The binder covered a broad surface of a GntK/IdnK-type gluconokinase from an unclassified Phenylobacterium, where loops and helices present a mix of acidic, basic and nonpolar side chains. It was a 66-residue minibinder whose first helix lay along this surface, with its second helix adding contacts alongside. All structures here were computed, and each effect on binding is a judgement drawn from a predicted interface, with nothing measured.

Target sequence: MTPRTLIVVMGVAGSGKSTVGRAMADRLGLPFVEADDFHSAANREKMAAGRPLDDTDRKPWVASLCATLAESEAPVTVLACSALTPAVRRWLAAGFPGVVRYILLSGSAELIGARLAARRGHLVGQALLESQFAALTPPADALVTDVARPVEAVVAELCAELAEFAPH

Starting binder sequence: GLTLKEEFELYKARYQEYIYFALNMLEYYDDKGDDEGYERMKKAFMEVSEAYLKRRAEYDAKMAAQ

The two are predicted to dock like this:
């Protein structure tokens, strides 16, 4: 039985989780999964009603994600996932048949704010940015990567650090 | 019961968690080109943020009056 690895790309909105994760996976020849694809219609409705998800909402979401990850025989998979809470990270570790590693995409509030404004320029004020960063509780063993560079340079650095996971 | 400060800190923590997730979902819908999902999420996000800012201002005023 060959151990598997799940590389989780996490960070605040505007840090580029999906963009970086997809580009990294493409360069390393690895499958890429987007965790937000797995939210139920009920979870999406609850959020659109202004209500935060709780653990009874998120646990089935993680279970569904892990079931899909388990169907793959790939030795390494890249996942874009907020992975905000310790509970979500515990469920990933329990449900994934292998080792989970975290990459935290890190950037200043100024940079993150500018990126969010460039997408669609609504409510990107100081209080909002402070709230987003205050909610982030990264795992202690995350690989922290500075995103204050072109995405291509960030991806190249990550691919070099993770080259051992690209067996062709 | 909870003190005034403790009640506000619990509310703030729930708001912070919601905002983190809501901004993530706005990016997701934008990337997917799902304009309906995006606009519904944006409306909720703006309403929750306005309510938070109002409650924070009320809390700050109460603390300043002590």
């Amino acid at each position: 039985m060959t151990p598997r690895t799940l590389i989780v790309v996490m960070g605040v909105a505007g840090s580029g989780k999906s963009t970086v994760g997809r580009a990294m996976a493409d360069r390393l020849g690895l499958p890429f999964v987007e965790a937000d694809d797995f939210h139920s219609a009920a979870n999406r409705e609850k959020m659109a009603a202004g209500r935060p998800l709780d653990d009874t909402d998120r646990k089935p979401w993680v279970a569904s994600l892990c079931a899909t990850l388990a169907e793959s025989e790939a030795p390494v998979t890249v996942l874009a996932c907020s992975a905000l809470t310790p509970a979500v990270r515990r469920w990933l570790a329990a449900g994934f048949p292998g080792v989970v590693r975290y990459i935290l995409l890190s950037g200043s509030a100024e940079l993150i704010g500018a990126r969010l404004a460039a997408r669609r320029g609504h409510l990107v004020g100081q209080a909002l940015l402070e709230s987003q960063f205050a909610a982030l509780t990264p795992p202690a063993d995350a690989l922290v990567t500075d995103v204050a560079r072109p995405v291509e340079a960030v991806v190249a650095e990550l691919c070099a650090e993770l080259a051992e996971f690209a067996p062709h | 019961g909870l003190t005034l400060k403790e009640e506000f800190e619990l509310y703030k923590a729930r708001y912070q968690e919601y905002i983190y997730f809501a901004l993530n979902m706005l990016e997701y819908y934008d990337d997917k080109g799902d304009d309906e999902g995006y606009e519904r999420m944006k409306k909720a996000f703006m309403e929750v943020s306005e309510a938070y800012l109002k409650r924070r201002a009320e809390y700050d005023a109460k603390m300043a009056a002590q």

Each design was made from, and compared with, the best sequence up to that point, called the baseline.

The first swap, D31E, lengthened the binder's Asp31, which formed a salt bridge from helix 1 to the target's Arg119. It came out far behind in the prediction, and the binder could no longer be placed with confidence. Since the charge was unchanged, the reach of the side chain may matter here.

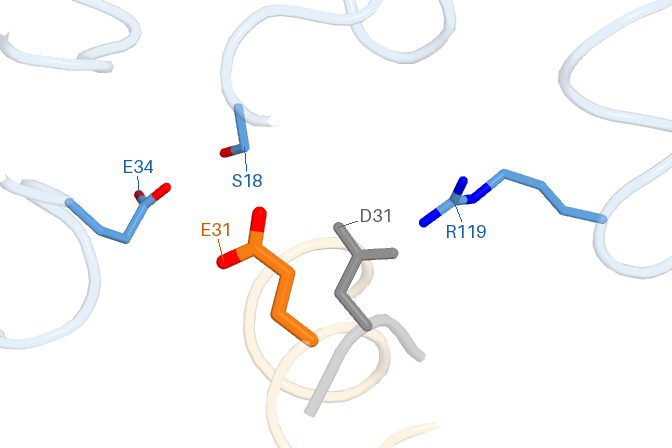
D31E is overlaid on the baseline pose, with the old side chain gray, the new one orange, and the target's Ser18, Glu34 and Arg119 blue. Only one of the repeated predictions is pictured each time, with dashes for its possible hydrogen bonds; some don't hold up in repeat predictions, and the text doesn't count them.

N24R+M25K+Y29E added charges to helix 1. The binder's Asn24 had hydrogen-bonded to the target's Lys17 and Asp36, Met25 had rested against target Asp36 and Met47, and Tyr29 had grazed target Arg44. The combination was expected to hurt badly, and gave no reliable pose. An arginine near target Lys17 might be repelled, though no swap could be blamed individually.

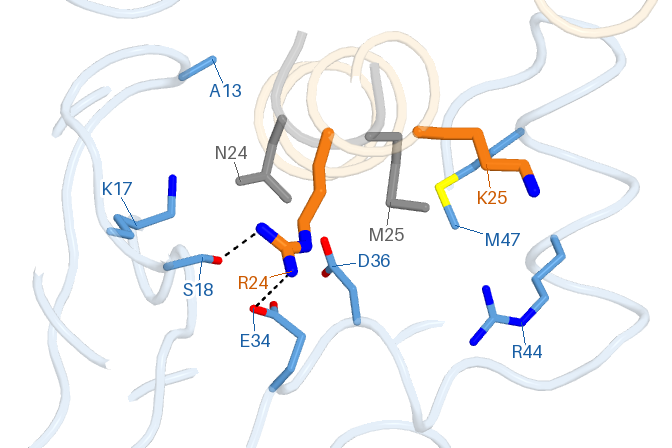
N24R and M25K are shown with target residues including Lys17, Asp36 and Met47.

R14M removed the charge of the binder's Arg14, a helix 1 residue that only brushed the target's Pro52. Predicted binding fell sharply, and the binder's position became uncertain. So slight a contact does not explain so large an effect.

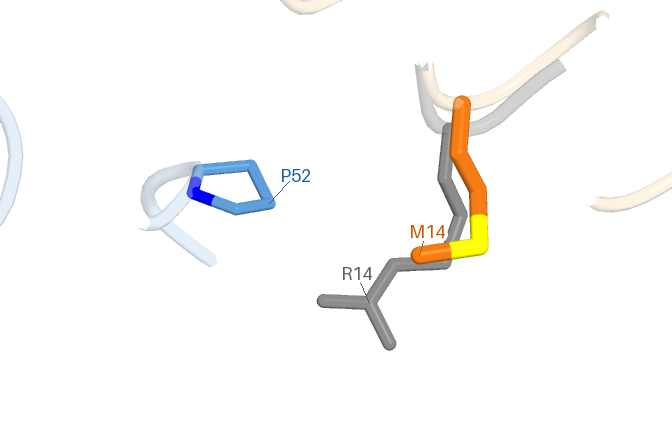
R14M is overlaid on the baseline pose beside the target's Pro52.

Y28W enlarged the binder's Tyr28, which lay on helix 1 against the target's Glu34, Asp36 and Asp37 and hydrogen-bonded to Asp37. This design came out behind in the prediction, without a dependable pose. Tryptophan is bulkier and lacks the hydroxyl, so it plausibly fitted this acidic patch less well.

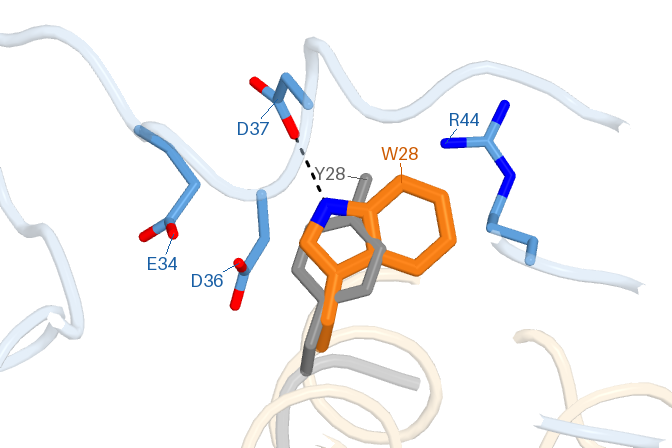
Y28W appears with the target's Glu34, Asp36, Asp37 and Arg44.

N24D turned the binder's Asn24, the hydrogen-bond partner of target Lys17 and Asp36, into an acid of nearly the same shape. The swap was expected to help greatly, and it became the baseline. Asp24 formed a salt bridge with target Lys17, a gain that apparently outweighed the like charge of target Asp36 nearby.

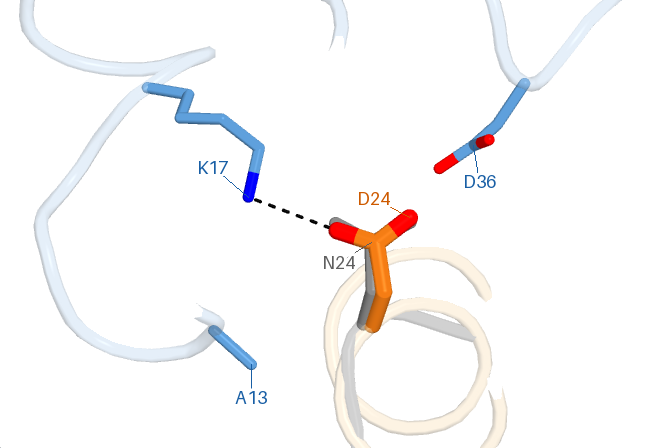
N24D is shown among the target's Ala13, Lys17 and Asp36.

D24T+Y28F+Y38A altered that salt-bridging Asp24, took from binder Tyr28 the hydroxyl that bonded to target Asp37, and trimmed Tyr38 on helix 2, which leaned on target Arg120. The prediction put it far behind, with no trustworthy placement. Giving up polar anchors and an aromatic contact together was a likely cause, but their shares could not be separated.

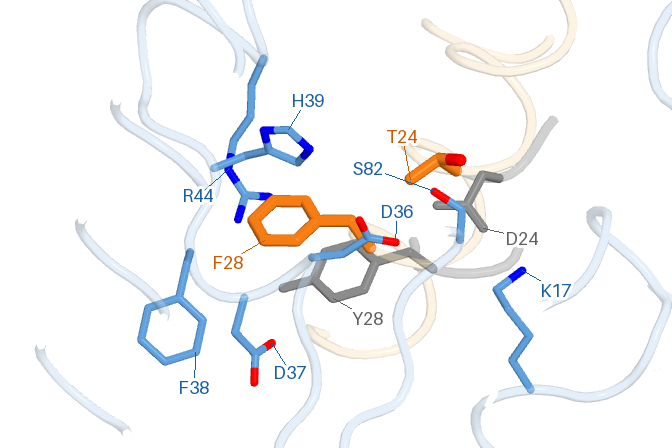
D24T and Y28F are overlaid on the baseline pose near the target's Lys17, Asp36 and Asp37.

D24N+M25Y+Y38M changed the binder residues that met target Lys17 (Asp24), target Asp36 and Met47 (Met25), and target Arg120 (Tyr38). A large loss of binding was predicted, and the complex could not be modelled confidently. Undoing the salt bridge probably contributed. The starting design had held a pose with Asn24, however, so the other swaps may have added to the damage.

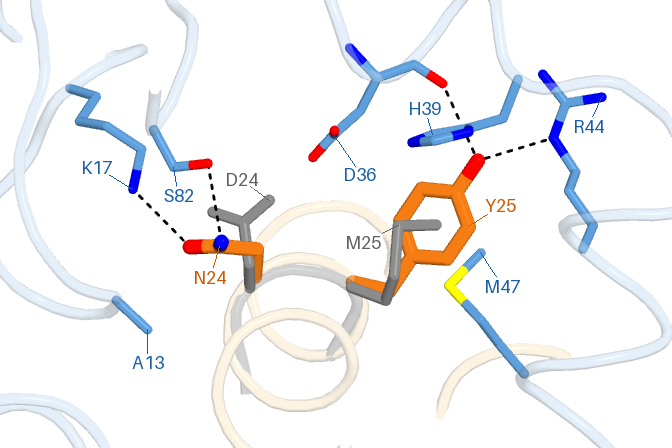
M25Y and D24N are drawn with target residues including Lys17, Asp36 and Met47.

L53Y put a ring on helix 2 at the binder's Leu53, which had no consistent contact with the target. It came out level in the prediction and was not kept. Tyr53 reached target Ala127, and binder Tyr38 gained a hydrogen bond to the backbone of target Arg120, but these contacts seemed to add little.

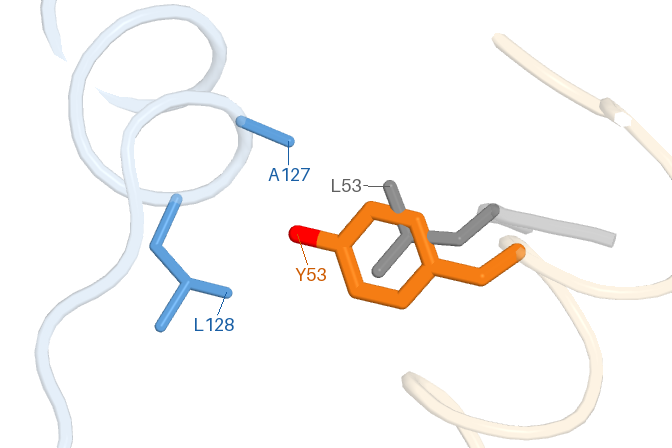
L53Y is shown beside the target's Ala127 and Leu128.

E17I+Y20Q+L26I fell entirely within helix 1. The binder's Glu17 had formed a salt bridge with target Arg58, Tyr20 had nestled among target Val12, Ser82, Leu84, Gln132 and Ala135, and Leu26 had lacked a regular partner. The design came out ahead in the prediction, and all three swaps entered the baseline. Ile17 lightly touched target Pro52 and Leu53, Gln20 sat against target Leu84, and Ile26 skimmed target Leu123. Elsewhere, binder Arg14 settled onto target Pro52, while binder Leu23 traded target Gln132 for Ala13 and Leu128. The helix may have seated better overall, though no single swap can take the credit.

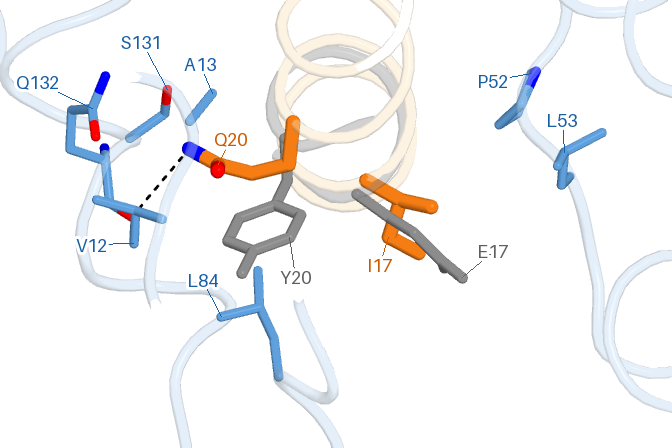
Y20Q and E17I appear with target residues including Val12, Pro52, Leu53 and Leu84.

E27N shortened and neutralized the binder's Glu27 on helix 1, which hydrogen-bonded to the backbone of target Gly14 and lay against target Leu116 and Arg119. Predicted binding hardly moved, and the baseline stood. Asn27 hydrogen-bonded to target Arg119 through both side chain and backbone, perhaps making up for what was lost.

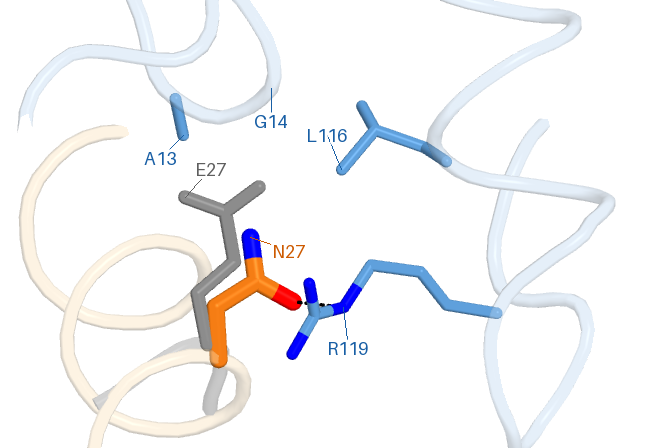
E27N is shown with the target's Ala13, Gly14, Leu116 and Arg119.

F21Q replaced the binder's Phe21, a helix 1 ring resting on target Arg58, with a flexible amide. The swap was expected to help and was carried forward. Gln21 lay along target Pro52 and Leu53 and hydrogen-bonded to the backbone of the latter. Loops often leave backbone groups available for bonding, which may be why an amide suited this spot better than a phenyl ring.

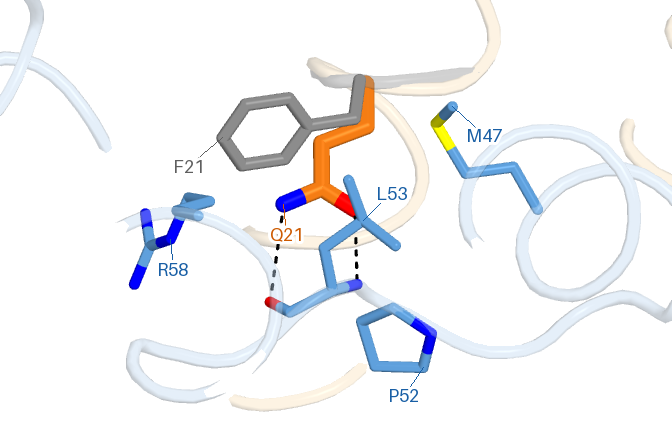
F21Q is drawn among the target's Met47, Pro52, Leu53 and Arg58.

Q20T shortened the binder's Gln20, which by then touched target Val12 and Leu84 and hydrogen-bonded to the backbone of target Ala13. The prediction was about even, so Gln20 stayed. Thr20 contacted target Leu84 and Gln132, while binder Asp24 left target Ala13 and gained a hydrogen bond to target Ser82. The gains and losses appeared to cancel.

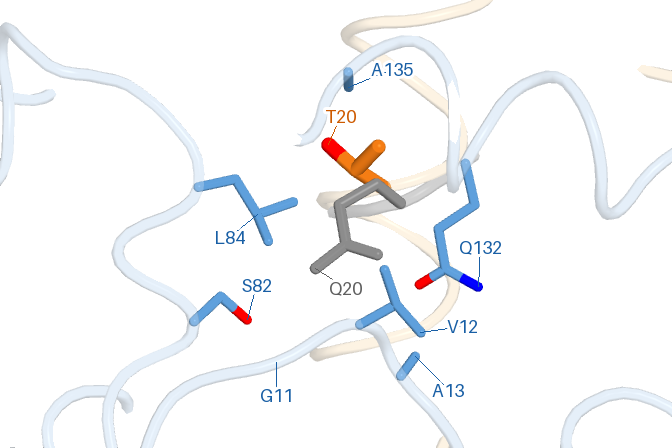
Q20T appears with target residues including Val12, Ala13, Leu84 and Gln132.

K32D reversed the charge of the binder's Lys32, which formed a salt bridge from the end of helix 1 to target Asp37. It was expected neither to help nor to hurt, and was not adopted. Asp32 had no lasting target contact, while binder Glu27 and Leu53 picked up target Leu116 and Leu128, respectively. The bridge may have been worth little, as is common for exposed ion pairs.

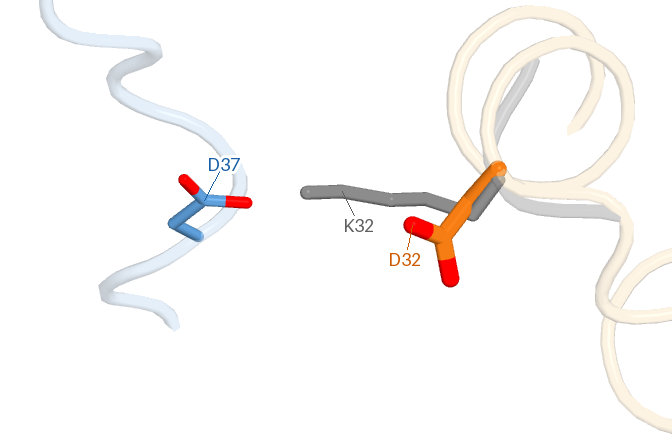
K32D is shown with the target's Asp37.

Q20L+Y28A+F45I put aliphatic side chains on both helices. The binder's Gln20 had met target Val12, Ala13 and Leu84, Tyr28 had covered the acidic patch around target Asp37, and Phe45 had pressed on target Leu123. This design came out behind in the prediction. Leu20 spread across target Val12, Leu84, Gln132, Ala135 and Leu136, and Ile45 still reached target Leu123, but Ala28 retained only target Asp36. The missing tyrosine was a plausible cause, although it was not tested apart from the other swaps.

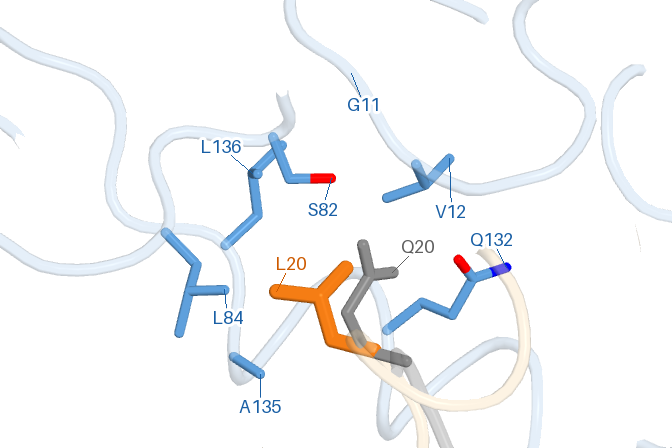
Q20L is drawn with target residues including Val12, Leu84, Gln132 and Leu136.

L23N+Y28E+M46I changed the binder's Leu23, which lay against target Ala13 and Leu116, along with Tyr28 on the acidic patch and Met46, which reached from helix 2 to target Leu123. The set was expected to hurt severely. Asn23 hydrogen-bonded to target Arg120, and binder Asp30 lost its salt bridge to that arginine. Glu28 paired with target Arg44 and bonded to the backbone of target Asp37, but sat near that aspartate's negative charge, while Ile46 made no steady contact. Repulsion and lost nonpolar packing may together have outweighed the new polar bonds.

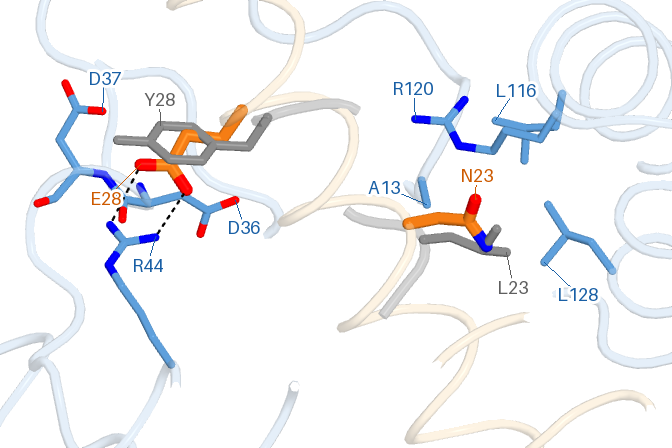
Y28E and L23N appear with target residues including Asp36, Asp37, Arg44 and Arg120.

Y18W enlarged the binder's Tyr18 on helix 1, which lay over target Met47, Gly50, Arg51 and Pro52 and hydrogen-bonded to the Met47 backbone. The prediction showed little difference, leaving the baseline unchanged. Trp18 kept the hydrogen bond and most of the packing, suggesting that either ring could serve.

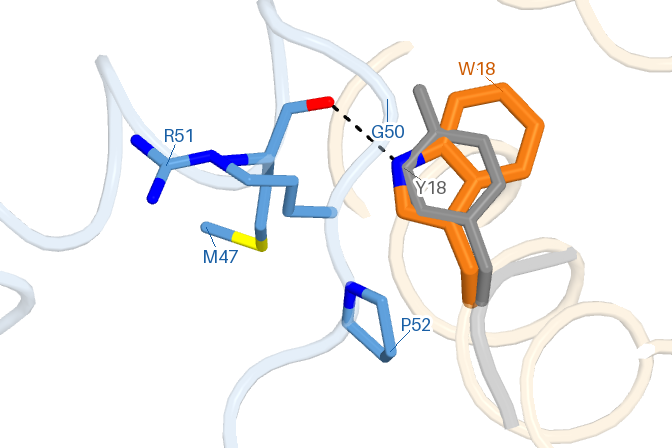
Y18W is shown against the target's Met47, Gly50, Arg51 and Pro52.

The best design overall was E17I+Y20Q+F21Q+N24D+L26I. It came out far ahead of the start in the prediction, with a confidently modelled interface.

Final binder sequence: GLTLKEEFELYKARYQIYIQQALDMIEYYDDKGDDEGYERMKKAFMEVSEAYLKRRAEYDAKMAAQ

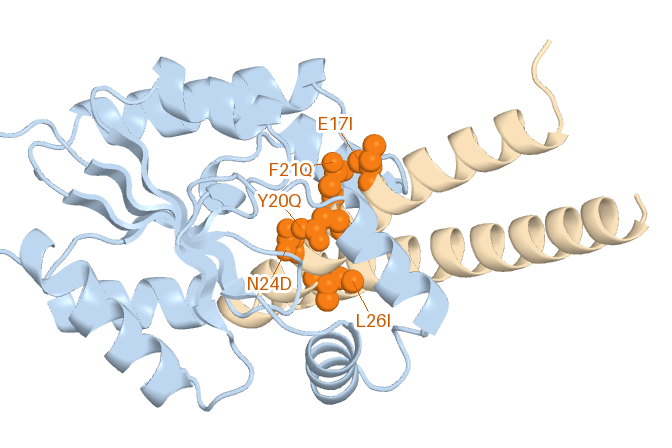
The final complex shows the target in pale blue and the binder in pale orange, with side chains that differ from the start as orange spheres.

Against this target, the predictions favored an interface carried mainly by helix 1. The clearest preferences on the binder were an aspartate at 24 to pair with target Lys17, a glutamine at 21 to bond with the backbone of target Leu53, a tyrosine at 28 on the acidic patch, and a short acid at 31 facing target Arg119. Binder Arg14 was also strongly preferred to methionine, for reasons the contacts left unclear. Ile17, Gln20 and Ile26 were favored as a set, and position 18 accepted either of two aromatic hydrogen-bond donors. Helix 2 supplied packing on target Met47, Ala48, Arg120 and Leu123, though those contacts were never tested singly.

The predictions left room for threonine at binder position 20, asparagine at 27, aspartate at 32 and tyrosine at 53. They argued against lengthening Asp31 or enlarging Tyr28, and against combinations that gave up Asp24, Met25 or Tyr28, even where new contacts formed in exchange.